Scientist: What is the target, and where does the binder sit on it?

Colleague: It is a DUF6482 family protein from Pseudomonas aeruginosa, possibly just one domain of it. The binder is an antibody Fv, with a heavy chain (HC) and a light chain (LC). The site is built on strands carrying Leu23, Glu24, Ile27, Tyr28, Val29 and Glu31, with the Gly25-Gly26 turn among them. Around these lie a loop with Pro48, Ser50 and Arg52, and the chain's end at Leu71 and Ser73. So it is a greasy patch with an acidic residue, Glu24, in its midst.

Scientist: These are the sequences I'm starting from, each chain numbered straight through from its first residue.

Target sequence: MNMQDLAGRVQAGHIDALHLVSLEGGIYVLEAQMGGRAYPVEDDLGQPVSLRSVEHARQVLRGLDRVPVSLVS

Starting binder, HC and LC: VH: QVQLVQSGAEVKKPGSSVKVSCKASGGIFSKGLISWVRQAPGQGLEWMGGILLFNDTTNYAQKFQGRVTITADESTSTAYMELSSLRSEDTAVYYCARHEYYRDGTGSLYWGRGTLVTVSS VL: DIQMTQSPSTLSASVGDRVTITCRASEGIYNILAWYQQKPGKAPKLLIYKASSLQSGVPSRFSGSRSGTEFTLTISSLQPDDFATYYCQQKFSESSTFGGGTKVEIK

Computed backbone of the complex, before any changes:
Amino acid sequence: MNMQDLAGRVQAGHIDALHLVSLEGGIYVLEAQMGGRAYPVEDDLGQPVSLRSVEHARQVLRGLDRVPVSLVS
Amino acid sequence: QVQLVQSGAEVKKPGSSVKVSCKASGGIFSKGLISWVRQAPGQGLEWMGGILLFNDTTNYAQKFQGRVTITADESTSTAYMELSSLRSEDTAVYYCARHEYYRDGTGSLYWGRGTLVTVSS
Amino acid sequence: DIQMTQSPSTLSASVGDRVTITCRASEGIYNILAWYQQKPGKAPKLLIYKASSLQSGVPSRFSGSRSGTEFTLTISSLQPDDFATYYCQQKFSESSTFGGGTKVEIK
């Protein structure tokens, strides 16, 4: 799902959590947890949204604060 | 199925540079992260750095910052690790490893066979 | 850099033994730790990711656990194929680090 779809689904209460999935070397990709399944979050070019820290995640995810964010590997 | 083919063994003199290649086949090249790990003879594994392939984001181990450059060429599906100012203690097997995401979330990791770099006078 | 203190450095064991290997991180890394097996002349093989998740194709006798900054790899009943060197790796920080390794040898 893209960032706009994510925002709409968060507002609708469909998203259980956001996961920062660790690749390696402090590089994380974003996944949305919905209905017991993981969905990659992508930008407008179909590329994974990548994040470097929890602080970076908070900046990117402003307005989505009602959903917990967890670090996973 | 991803396969990683590394360039052949090299013998280098102190003070020179080495550039090791890692060609990926299978999968979608831009949808992964390639990292570089070395192992000196009889020693443990040492992480050097990695590159996120779709936007060329790089991170380097503090020990190698300033000496290592990791790059990628999408047109040839090849990543490179260049280590400069070589010393004898840089003698090691250099591995590339590829994280592939979007395959059931996580856990897909492929390794090259390693490239021996020997630094001697 | 986050230091990973791995112990023991060498372990002698017999087939059928329960083997425990420990890594301690110098600071918090959540569960962002992997365990690898390496045999001589071969690349490392991923066993455990997320501290406790078993990689596909890895035998169920391997397990991982976490207590705070202490991480444990356990082999419940050692098999002949398990004599190898084991490494932990933290993947949390921008400068990833490995533990020093544990060589598991025949007693």
């Amino acid at each position: 799902m893209n960032m706009q779809d994510l925002a709409g689904r968060v507002q609708a209460g469909h998203i259980d959590a956001l996961h920062l999935v660790s690749l390696e070397g402090g590089i994380y990709v974003l996944e949305a947890q919905m209905g017991g399944r993981a969905y990659p979050v992508e930008d407008d070019l179909g590329q994974p949204v990548s994040l470097r820290s929890v602080e970076h995640a908070r900046q990117v995810l402003r307005g989505l604060d009602r959903v917990p964010v967890s670090l996973v590997s | 199925q991803v396969q990683l083919v590394q360039s052949g063994a090299e013998v280098k003199k102190p003070g020179s540079s080495v550039k090791v290649s890692c060609k990926a086949s299978g999968g979608i090249f831009s949808k992964g992260l390639i990292s570089w790990v070395r192992q000196a003879p009889g020693q443990g594994l040492e992480w050097m750095g990695g590159i996120l392939l779709f936007n060329d984001t790089t991170n380097y181990a503090q020990k190698f910052q300033g000496r290592v450059t990791i790059t990628a060429d999408e047109s040839t599906s090849t990543a490179y690790m260049e280590l400069s100012s070589l010393r004898s203690e840089d003698t090691a097997v250099y591995y590339c490893a590829r994280h592939e995401y979007y395959r059931d979330g996580t856990g897909s990791l492929y390794w090259g066979r390693g490239t021996l770099v020997t630094v001697s006078s | 850099d986050i230091q990973m203190t791995q112990s023991p450095s060498t372990l002698s064991a017999s087939v059928g033994d329960r083997v425990t290997i420990t890594c301690r991180a110098s600071e918090g890394i959540y569960n962002i730790l992997a365990w690898y097996q390496q045999k001589p002349g071969k690349a490392p093989k991923l066993l455990i990711y997320k501290a406790s998740s078993l990689q596909s194709g890895v035998p169920s006798r391997f397990s991982g656990s976490r207590s705070g900054t202490e991480f444990t790899l356990t082999i419940s009943s050692l098999q002949p194929d398990d004599f190898a060197t084991y490494y932990c790796q933290q993947k949390f920080s921008e400068s990833s680090t490995f533990g020093g390794g544990t060589k598991v040898e025949i007693k």

Colleague: Keep in mind that everything here, structures and outcomes alike, is computed by a structure prediction model; no experiment has checked any of it.

Scientist: First, HC Thr58Ile + LC Tyr30His + LC Phe92Tyr. In the parent, HC Thr58 has no steady contact, LC Tyr30 rests against target Leu71, and LC Phe92 hydrogen-bonds to target Tyr28 through its backbone. Does this variant bind the target more tightly than the parent does?

Colleague: Yes, more tightly, by prediction, and it becomes the new parent. LC His30 still rests against Leu71. LC Tyr92 keeps the backbone bond and now reaches Leu71 too, which may help. HC Ile58 still touches nothing steadily. The three swaps come together, so none can claim the gain.

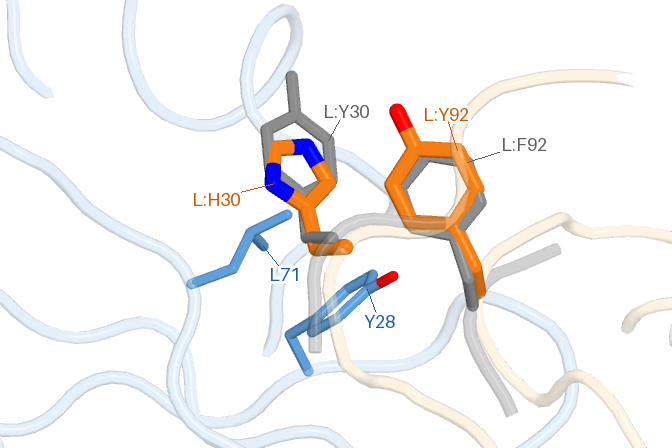
Close-up of LC Phe92Tyr and LC Tyr30His near target Tyr28 and Leu71, with old side chains gray, new ones orange and target residues blue. These views use one predicted model apiece and draw its polar contacts as dashes; the discussion ignores those that don't recur across predictions.

Scientist: Next, HC Lys31Tyr + HC Leu33Asn. Lys31's side chain hydrogen-bonds to the backbone of target Gly46, and Leu33 lies against Leu23 and Ile27. Would this variant bind better or worse than the parent?

Colleague: Much worse, according to the prediction, so the parent stays. The model gives no trustworthy placement for either new residue, so there are no new contacts to read. A plausible reason is that asparagine is too polar for the spot between Leu23 and Ile27, though the pair doesn't separate its effect from that of Tyr31.

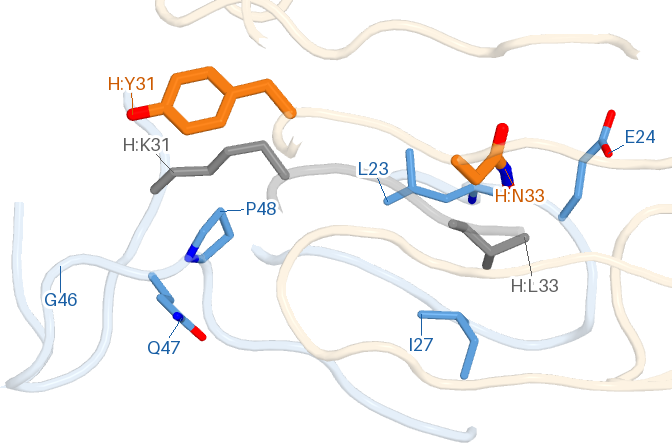
Close-up of HC Leu33Asn and HC Lys31Tyr, with target Leu23, Glu24, Ile27, Gly46, Gln47 and Pro48.

Scientist: Now LC Tyr92Gly + LC Glu94Lys. Tyr92 has its backbone bond to Tyr28 and its ring on Leu71; Glu94 only grazes Gly25, Gly26 and Arg52. Is this variant expected to bind less well than the parent?

Colleague: Yes, the model predicts weaker binding, and the parent is kept. The new interface is too uncertain to interpret. Glycine has no side chain to cover Leu71, which may account for some of the loss, but the swap at 94 could contribute as well.

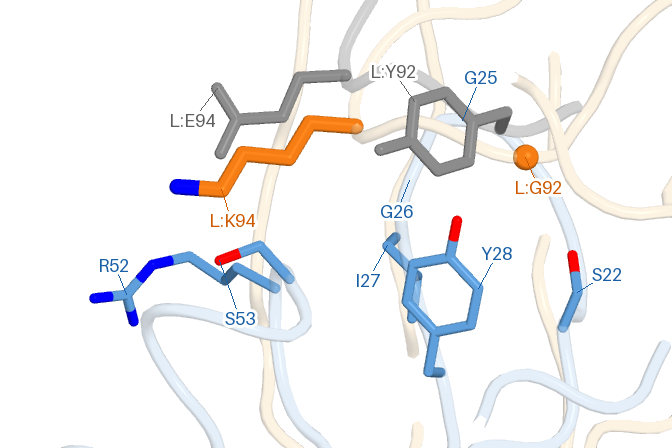
Close-up of LC Tyr92Gly and LC Glu94Lys, the variant laid onto the earlier design's pose, with target Ser22, Gly25, Gly26, Ile27, Tyr28, Arg52 and Ser53.

Scientist: Take HC Phe54Val + LC Lys91Gln. Phe54 covers Gln47, Pro48 and Ser50. Lys91 lies along Glu24 and pairs backbone to backbone with Gly26. Does this variant weaken the interaction?

Colleague: Yes, the predicted interaction weakens, and the parent carries on. Neither new residue is placed reliably. Glutamine lacks the positive charge that lysine offers Glu24, and valine is smaller than phenylalanine; either could matter, and the variant can't say which.

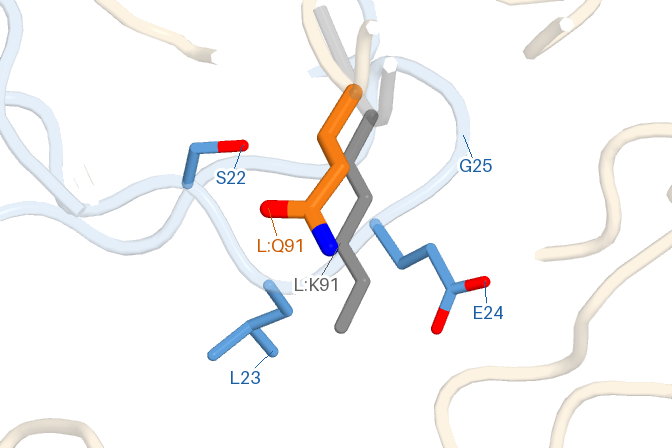
Close-up of LC Lys91Gln, with target Ser22, Leu23, Glu24 and Gly25.

Scientist: Back to HC position 31, this time alone: Lys31Thr. The lysine still hydrogen-bonds to the backbone of Gly46. Is the swap bad news for binding?

Colleague: Neither good nor bad; predicted binding is about the same, and the parent is unchanged. Thr31 makes no steady contact, so the bond to Gly46 is lost. Elsewhere, HC Thr57 now rests on Arg52 and HC Tyr101 on Glu31, which may offset it. The lysine's bond seems dispensable.

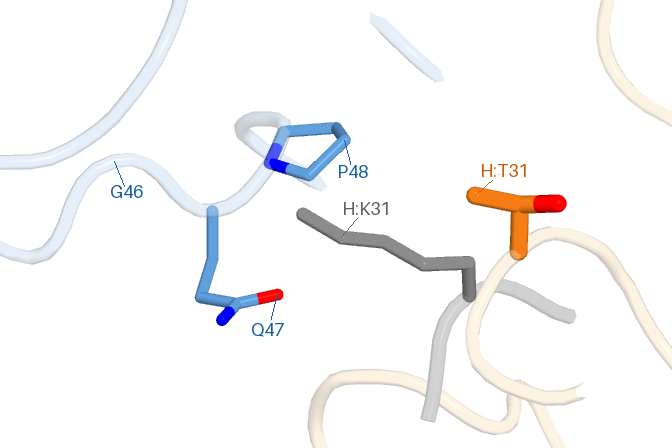
Close-up of HC Lys31Thr, with target Gly46, Gln47 and Pro48.

Scientist: Then HC Ser35Tyr + LC Tyr92His + LC Glu94Pro. Ser35 hydrogen-bonds to Glu24, Tyr92 has its contacts with Tyr28 and Leu71, and Glu94 skims Gly25, Gly26 and Arg52. Does this variant bind more tightly than the parent?

Colleague: No, less tightly, in the model's prediction, and the parent remains. The new contacts can't be read with any confidence. Tyrosine is far bulkier than serine and may not fit beside Glu24, but with three swaps at once that is only one candidate.

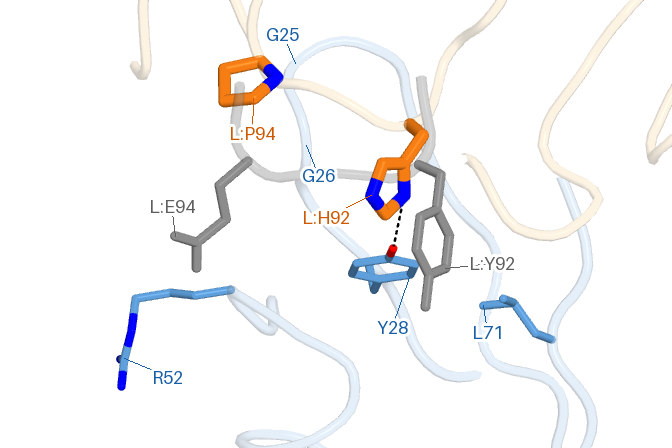
Close-up of LC Tyr92His and LC Glu94Pro, with target Gly25, Gly26, Tyr28, Arg52 and Leu71.

Scientist: What about HC Thr57Phe + LC Ser96His? Thr57 lightly touches Ile27, Ser50 and Arg52, and Ser96 lightly touches Gly25. Better or worse than the parent?

Colleague: Far worse, as predicted, so the parent holds. No dependable arrangement emerges for either residue. Both swaps put a larger ring where a small side chain sat close to the target, so crowding is a reasonable guess, at one position or both.

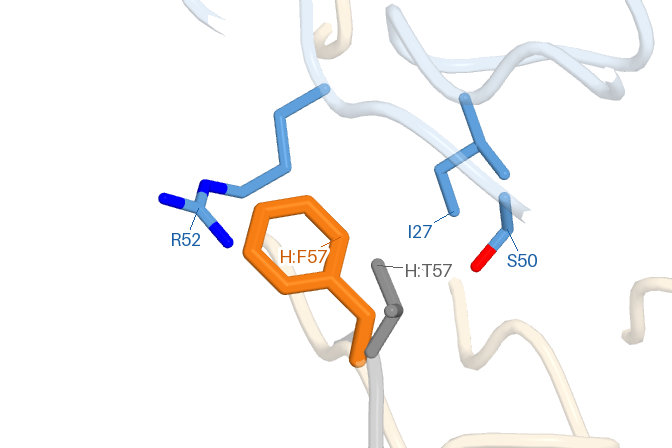
Close-up of HC Thr57Phe, the variant laid onto the earlier design's pose, with target Ile27, Ser50 and Arg52.

Scientist: Now HC Leu52Asp + LC Ser96Gly. Leu52 sits on Ile27, and Ser96 just reaches Gly25. Would you expect this variant to bind less well?

Colleague: Yes, the prediction is for much weaker binding, and the parent is retained. Again the modelled contacts are too unsure to describe. A negative charge facing Ile27 is a likely culprit, though the swap at LC 96 isn't ruled out.

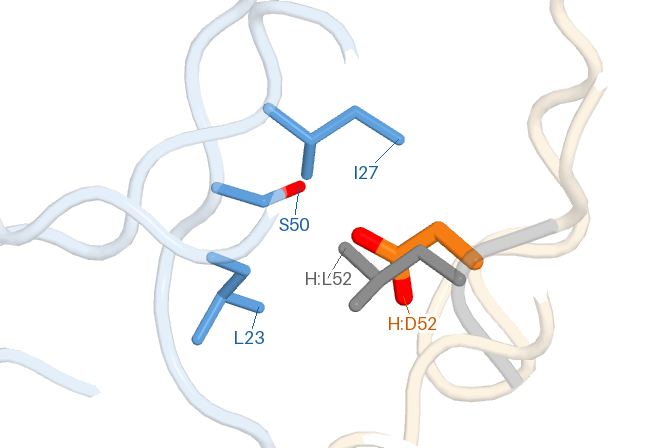
Close-up of HC Leu52Asp, the variant laid onto the earlier design's pose, with target Leu23, Ile27 and Ser50.

Scientist: A single swap next: HC Gly105Arg. The glycine has no steady contact. Does the arginine weaken the interaction?

Colleague: No, the interaction is essentially unaffected in the prediction, and the parent stays. Arg105 does form a salt bridge with Glu31. The contacts don't show why that brings no benefit; it is a reminder that an added contact isn't always an added gain.

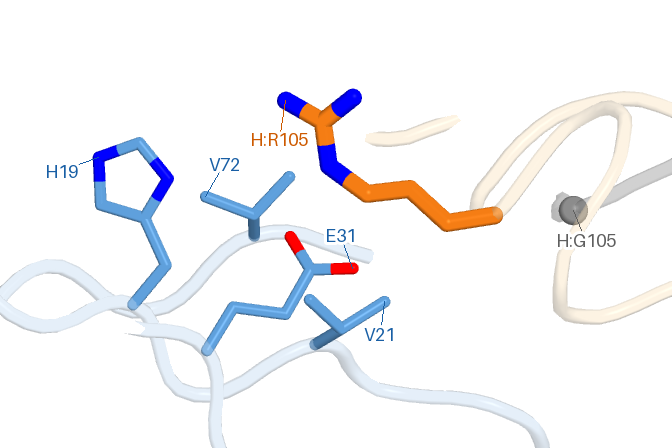
Close-up of HC Gly105Arg, with target His19, Val21, Glu31 and Val72.

Scientist: And LC Ser93Asn, also alone? Ser93 pairs backbone to backbone with Gly26. Is the swap bad news?

Colleague: No, it's good news: predicted binding improves, and this variant is the new parent. Asn93 keeps the pairing with Gly26, and its side chain shows no contact of its own. The additions are elsewhere: HC Asn59 meets Ile27, HC Tyr101 meets Leu23, and LC Ser96's side chain hydrogen-bonds to the backbone of Gly25. The benefit may therefore be indirect.

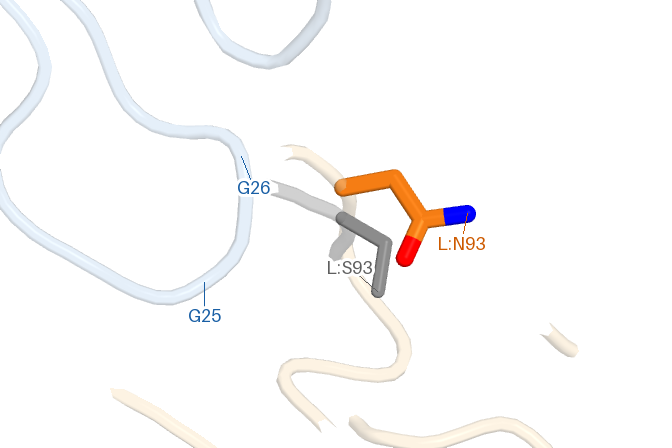
Close-up of LC Ser93Asn, with target Gly25 and Gly26.

Scientist: On to HC Leu52Ile. In this parent Leu52 touches both Leu23 and Ile27. Does the variant bind more tightly?

Colleague: No, just as tightly, by prediction, so the parent doesn't change. Ile52 holds on to Ile27 but loses Leu23. The two side chains are similarly greasy and alike in size, which probably explains the even result.

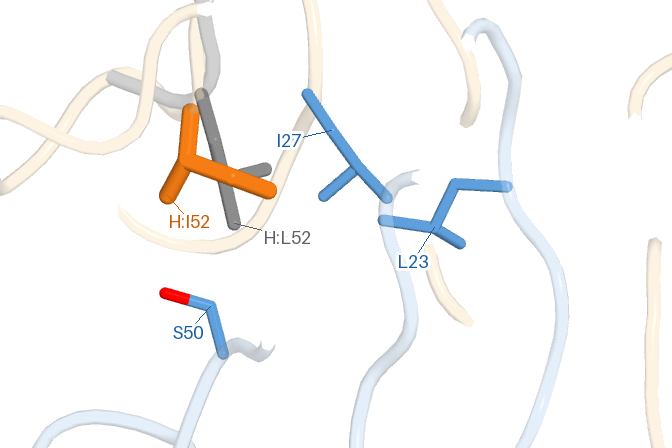
Close-up of HC Leu52Ile, with target Leu23, Ile27 and Ser50.

Scientist: Consider HC Asp104Gly + HC Gly105Tyr. Neither old residue has a steady contact. Would this variant be better or worse than the parent?

Colleague: Better, the model predicts, and it takes over as the parent. Gly104 now hydrogen-bonds to Glu31 through its backbone, and Tyr105 brushes Glu31. Removing aspartate's negative charge from the neighborhood of Glu31 may help, but the pair isn't split, so the credit is shared.

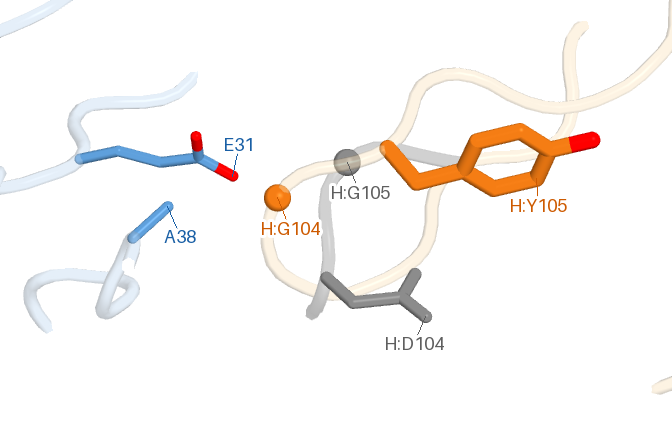
Close-up of HC Asp104Gly and HC Gly105Tyr, the old binder laid onto the new pose, with target Glu31 and Ala38.

Scientist: Now three in one loop: HC Gly50Lys + HC Leu52Ser + HC Phe54Trp. Gly50 skims Ile27, Leu52 rests on it, and Phe54 covers Pro48. Is this variant expected to bind less well than the parent?

Colleague: Yes, far less well, by prediction, and the parent stands. The model can't settle the new side chains. Lysine brings charge and bulk close to Ile27 while serine gives up greasy contact there, so a mismatch at Ile27 is plausible. Trp54 can't be judged in this company.

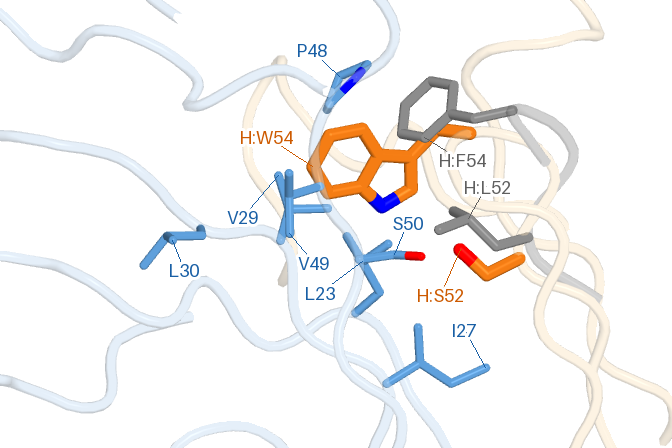
Close-up of HC Phe54Trp and HC Leu52Ser, the variant laid onto the earlier design's pose, with target Leu23, Ile27, Val29, Leu30, Pro48, Val49 and Ser50.

Scientist: LC His30Asp, by itself. The histidine lies against Leu71. Does the swap weaken the interaction?

Colleague: No, the interaction tightens in the prediction, and the variant becomes the parent. Asp30 still touches Leu71, and HC Arg103 now rests against Ala38. Those contacts don't really explain why an acid does better here.

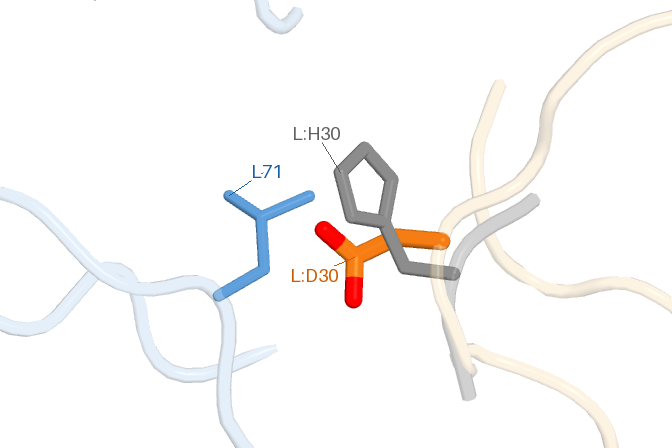
Close-up of LC His30Asp, with target Leu71.

Scientist: LC position 92 again, now alone: Tyr92Asp. The tyrosine has its backbone bond to Tyr28 and covers Val54 and Leu71. Is aspartate bad news?

Colleague: Yes, bad news: a large predicted loss, so the parent is kept. The new contacts aren't reliable enough to list. Still, only one residue differs, so the loss belongs to this swap. Aspartate is small and charged, probably a poor replacement for an aromatic ring over Val54 and Leu71.

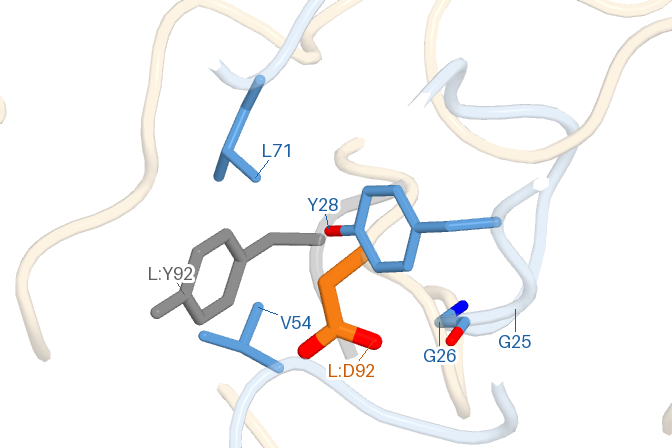
Close-up of LC Tyr92Asp, the variant laid onto the earlier design's pose, with target Gly25, Gly26, Tyr28, Val54 and Leu71.

Scientist: And HC Phe54Leu + LC Tyr92Arg? Phe54 sits on Pro48, and Tyr92 has the contacts just described. Does this variant bind more tightly than the parent?

Colleague: No, less tightly, by prediction, and the parent is unchanged. This time the contacts are readable. Leu54 stays on Pro48. Arg92 keeps the backbone bond and Val54, but loses Leu71 and comes near target Arg58, a like charge that probably hurts. HC Asn55 trades its bond to Ser50 for one to the backbone of Pro48, HC Leu52 gains Leu23, HC Thr57 gains Ile27, and HC His99 loses its packing against Leu23. How much Leu54 contributes is unclear.

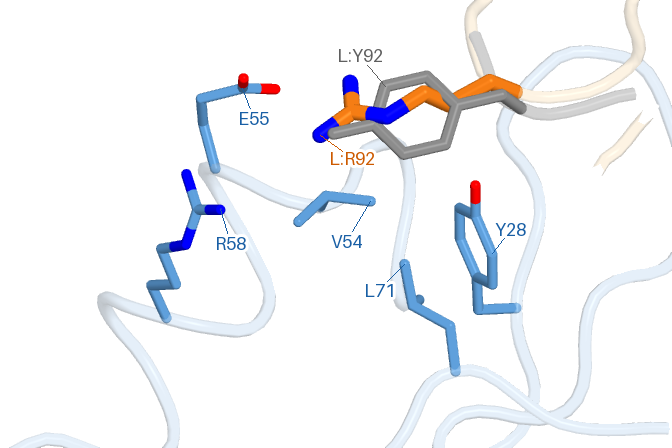
Close-up of LC Tyr92Arg, with target Tyr28, Val54, Glu55, Arg58 and Leu71.

Scientist: So which design comes out on top?

Colleague: The parent set by LC His30Asp. Relative to the start it carries HC Thr58Ile, Asp104Gly and Gly105Tyr, and LC Tyr30Asp, Phe92Tyr and Ser93Asn. It is predicted to bind far better than the starting design.

Best predicted binder, HC and LC: VH: QVQLVQSGAEVKKPGSSVKVSCKASGGIFSKGLISWVRQAPGQGLEWMGGILLFNDTINYAQKFQGRVTITADESTSTAYMELSSLRSEDTAVYYCARHEYYRGYTGSLYWGRGTLVTVSS VL: DIQMTQSPSTLSASVGDRVTITCRASEGIDNILAWYQQKPGKAPKLLIYKASSLQSGVPSRFSGSRSGTEFTLTISSLQPDDFATYYCQQKYNESSTFGGGTKVEIK

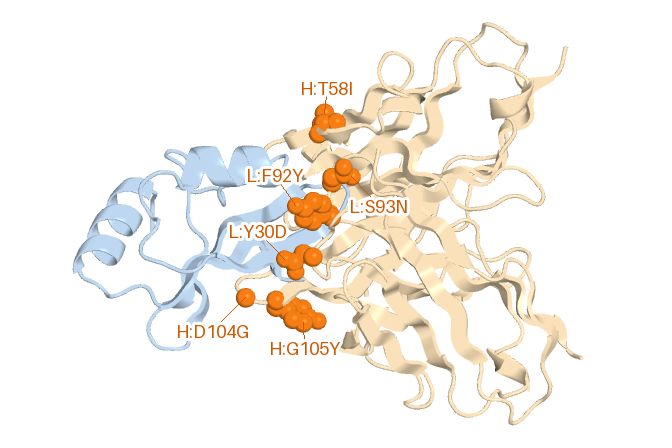
The whole final complex, target pale blue and binder pale orange, with the side chains that differ from the start as orange spheres.

Scientist: What does this target want from a binder, then?

Colleague: The predictions favor greasy side chains from HC over Leu23 and Ile27. Leu33 and Leu52 do that job, and isoleucine serves equally well at 52. Asparagine at 33, and aspartate or serine at 52, appear only in variants that lose badly, always with partners, so polar residues there are suspect rather than convicted.

At LC 92, they favor tyrosine, over Val54 and Leu71. Aspartate fails there on its own; glycine, histidine and arginine sit in losing variants with other swaps. At LC 93 asparagine beats serine, and at LC 30 aspartate beats histidine, both as single swaps.

Glu24 is met by HC Ser35, Trp47 and His99 and by LC Gln89 and Lys91, a largely polar set worth keeping, though 35 and 91 are only tested in company. Near Glu31, glycine at HC 104 with tyrosine at 105 is favored as a pair, while arginine at 105 alone adds nothing. HC Lys31 looks free to change to threonine.

I'd be wary of bulk at HC 57 and of changes at LC 94 and 96, where every variant tried loses, but never through one swap alone. The same doubt covers HC 54: phenylalanine on Pro48 is the safe choice, and valine, leucine and tryptophan remain unproven.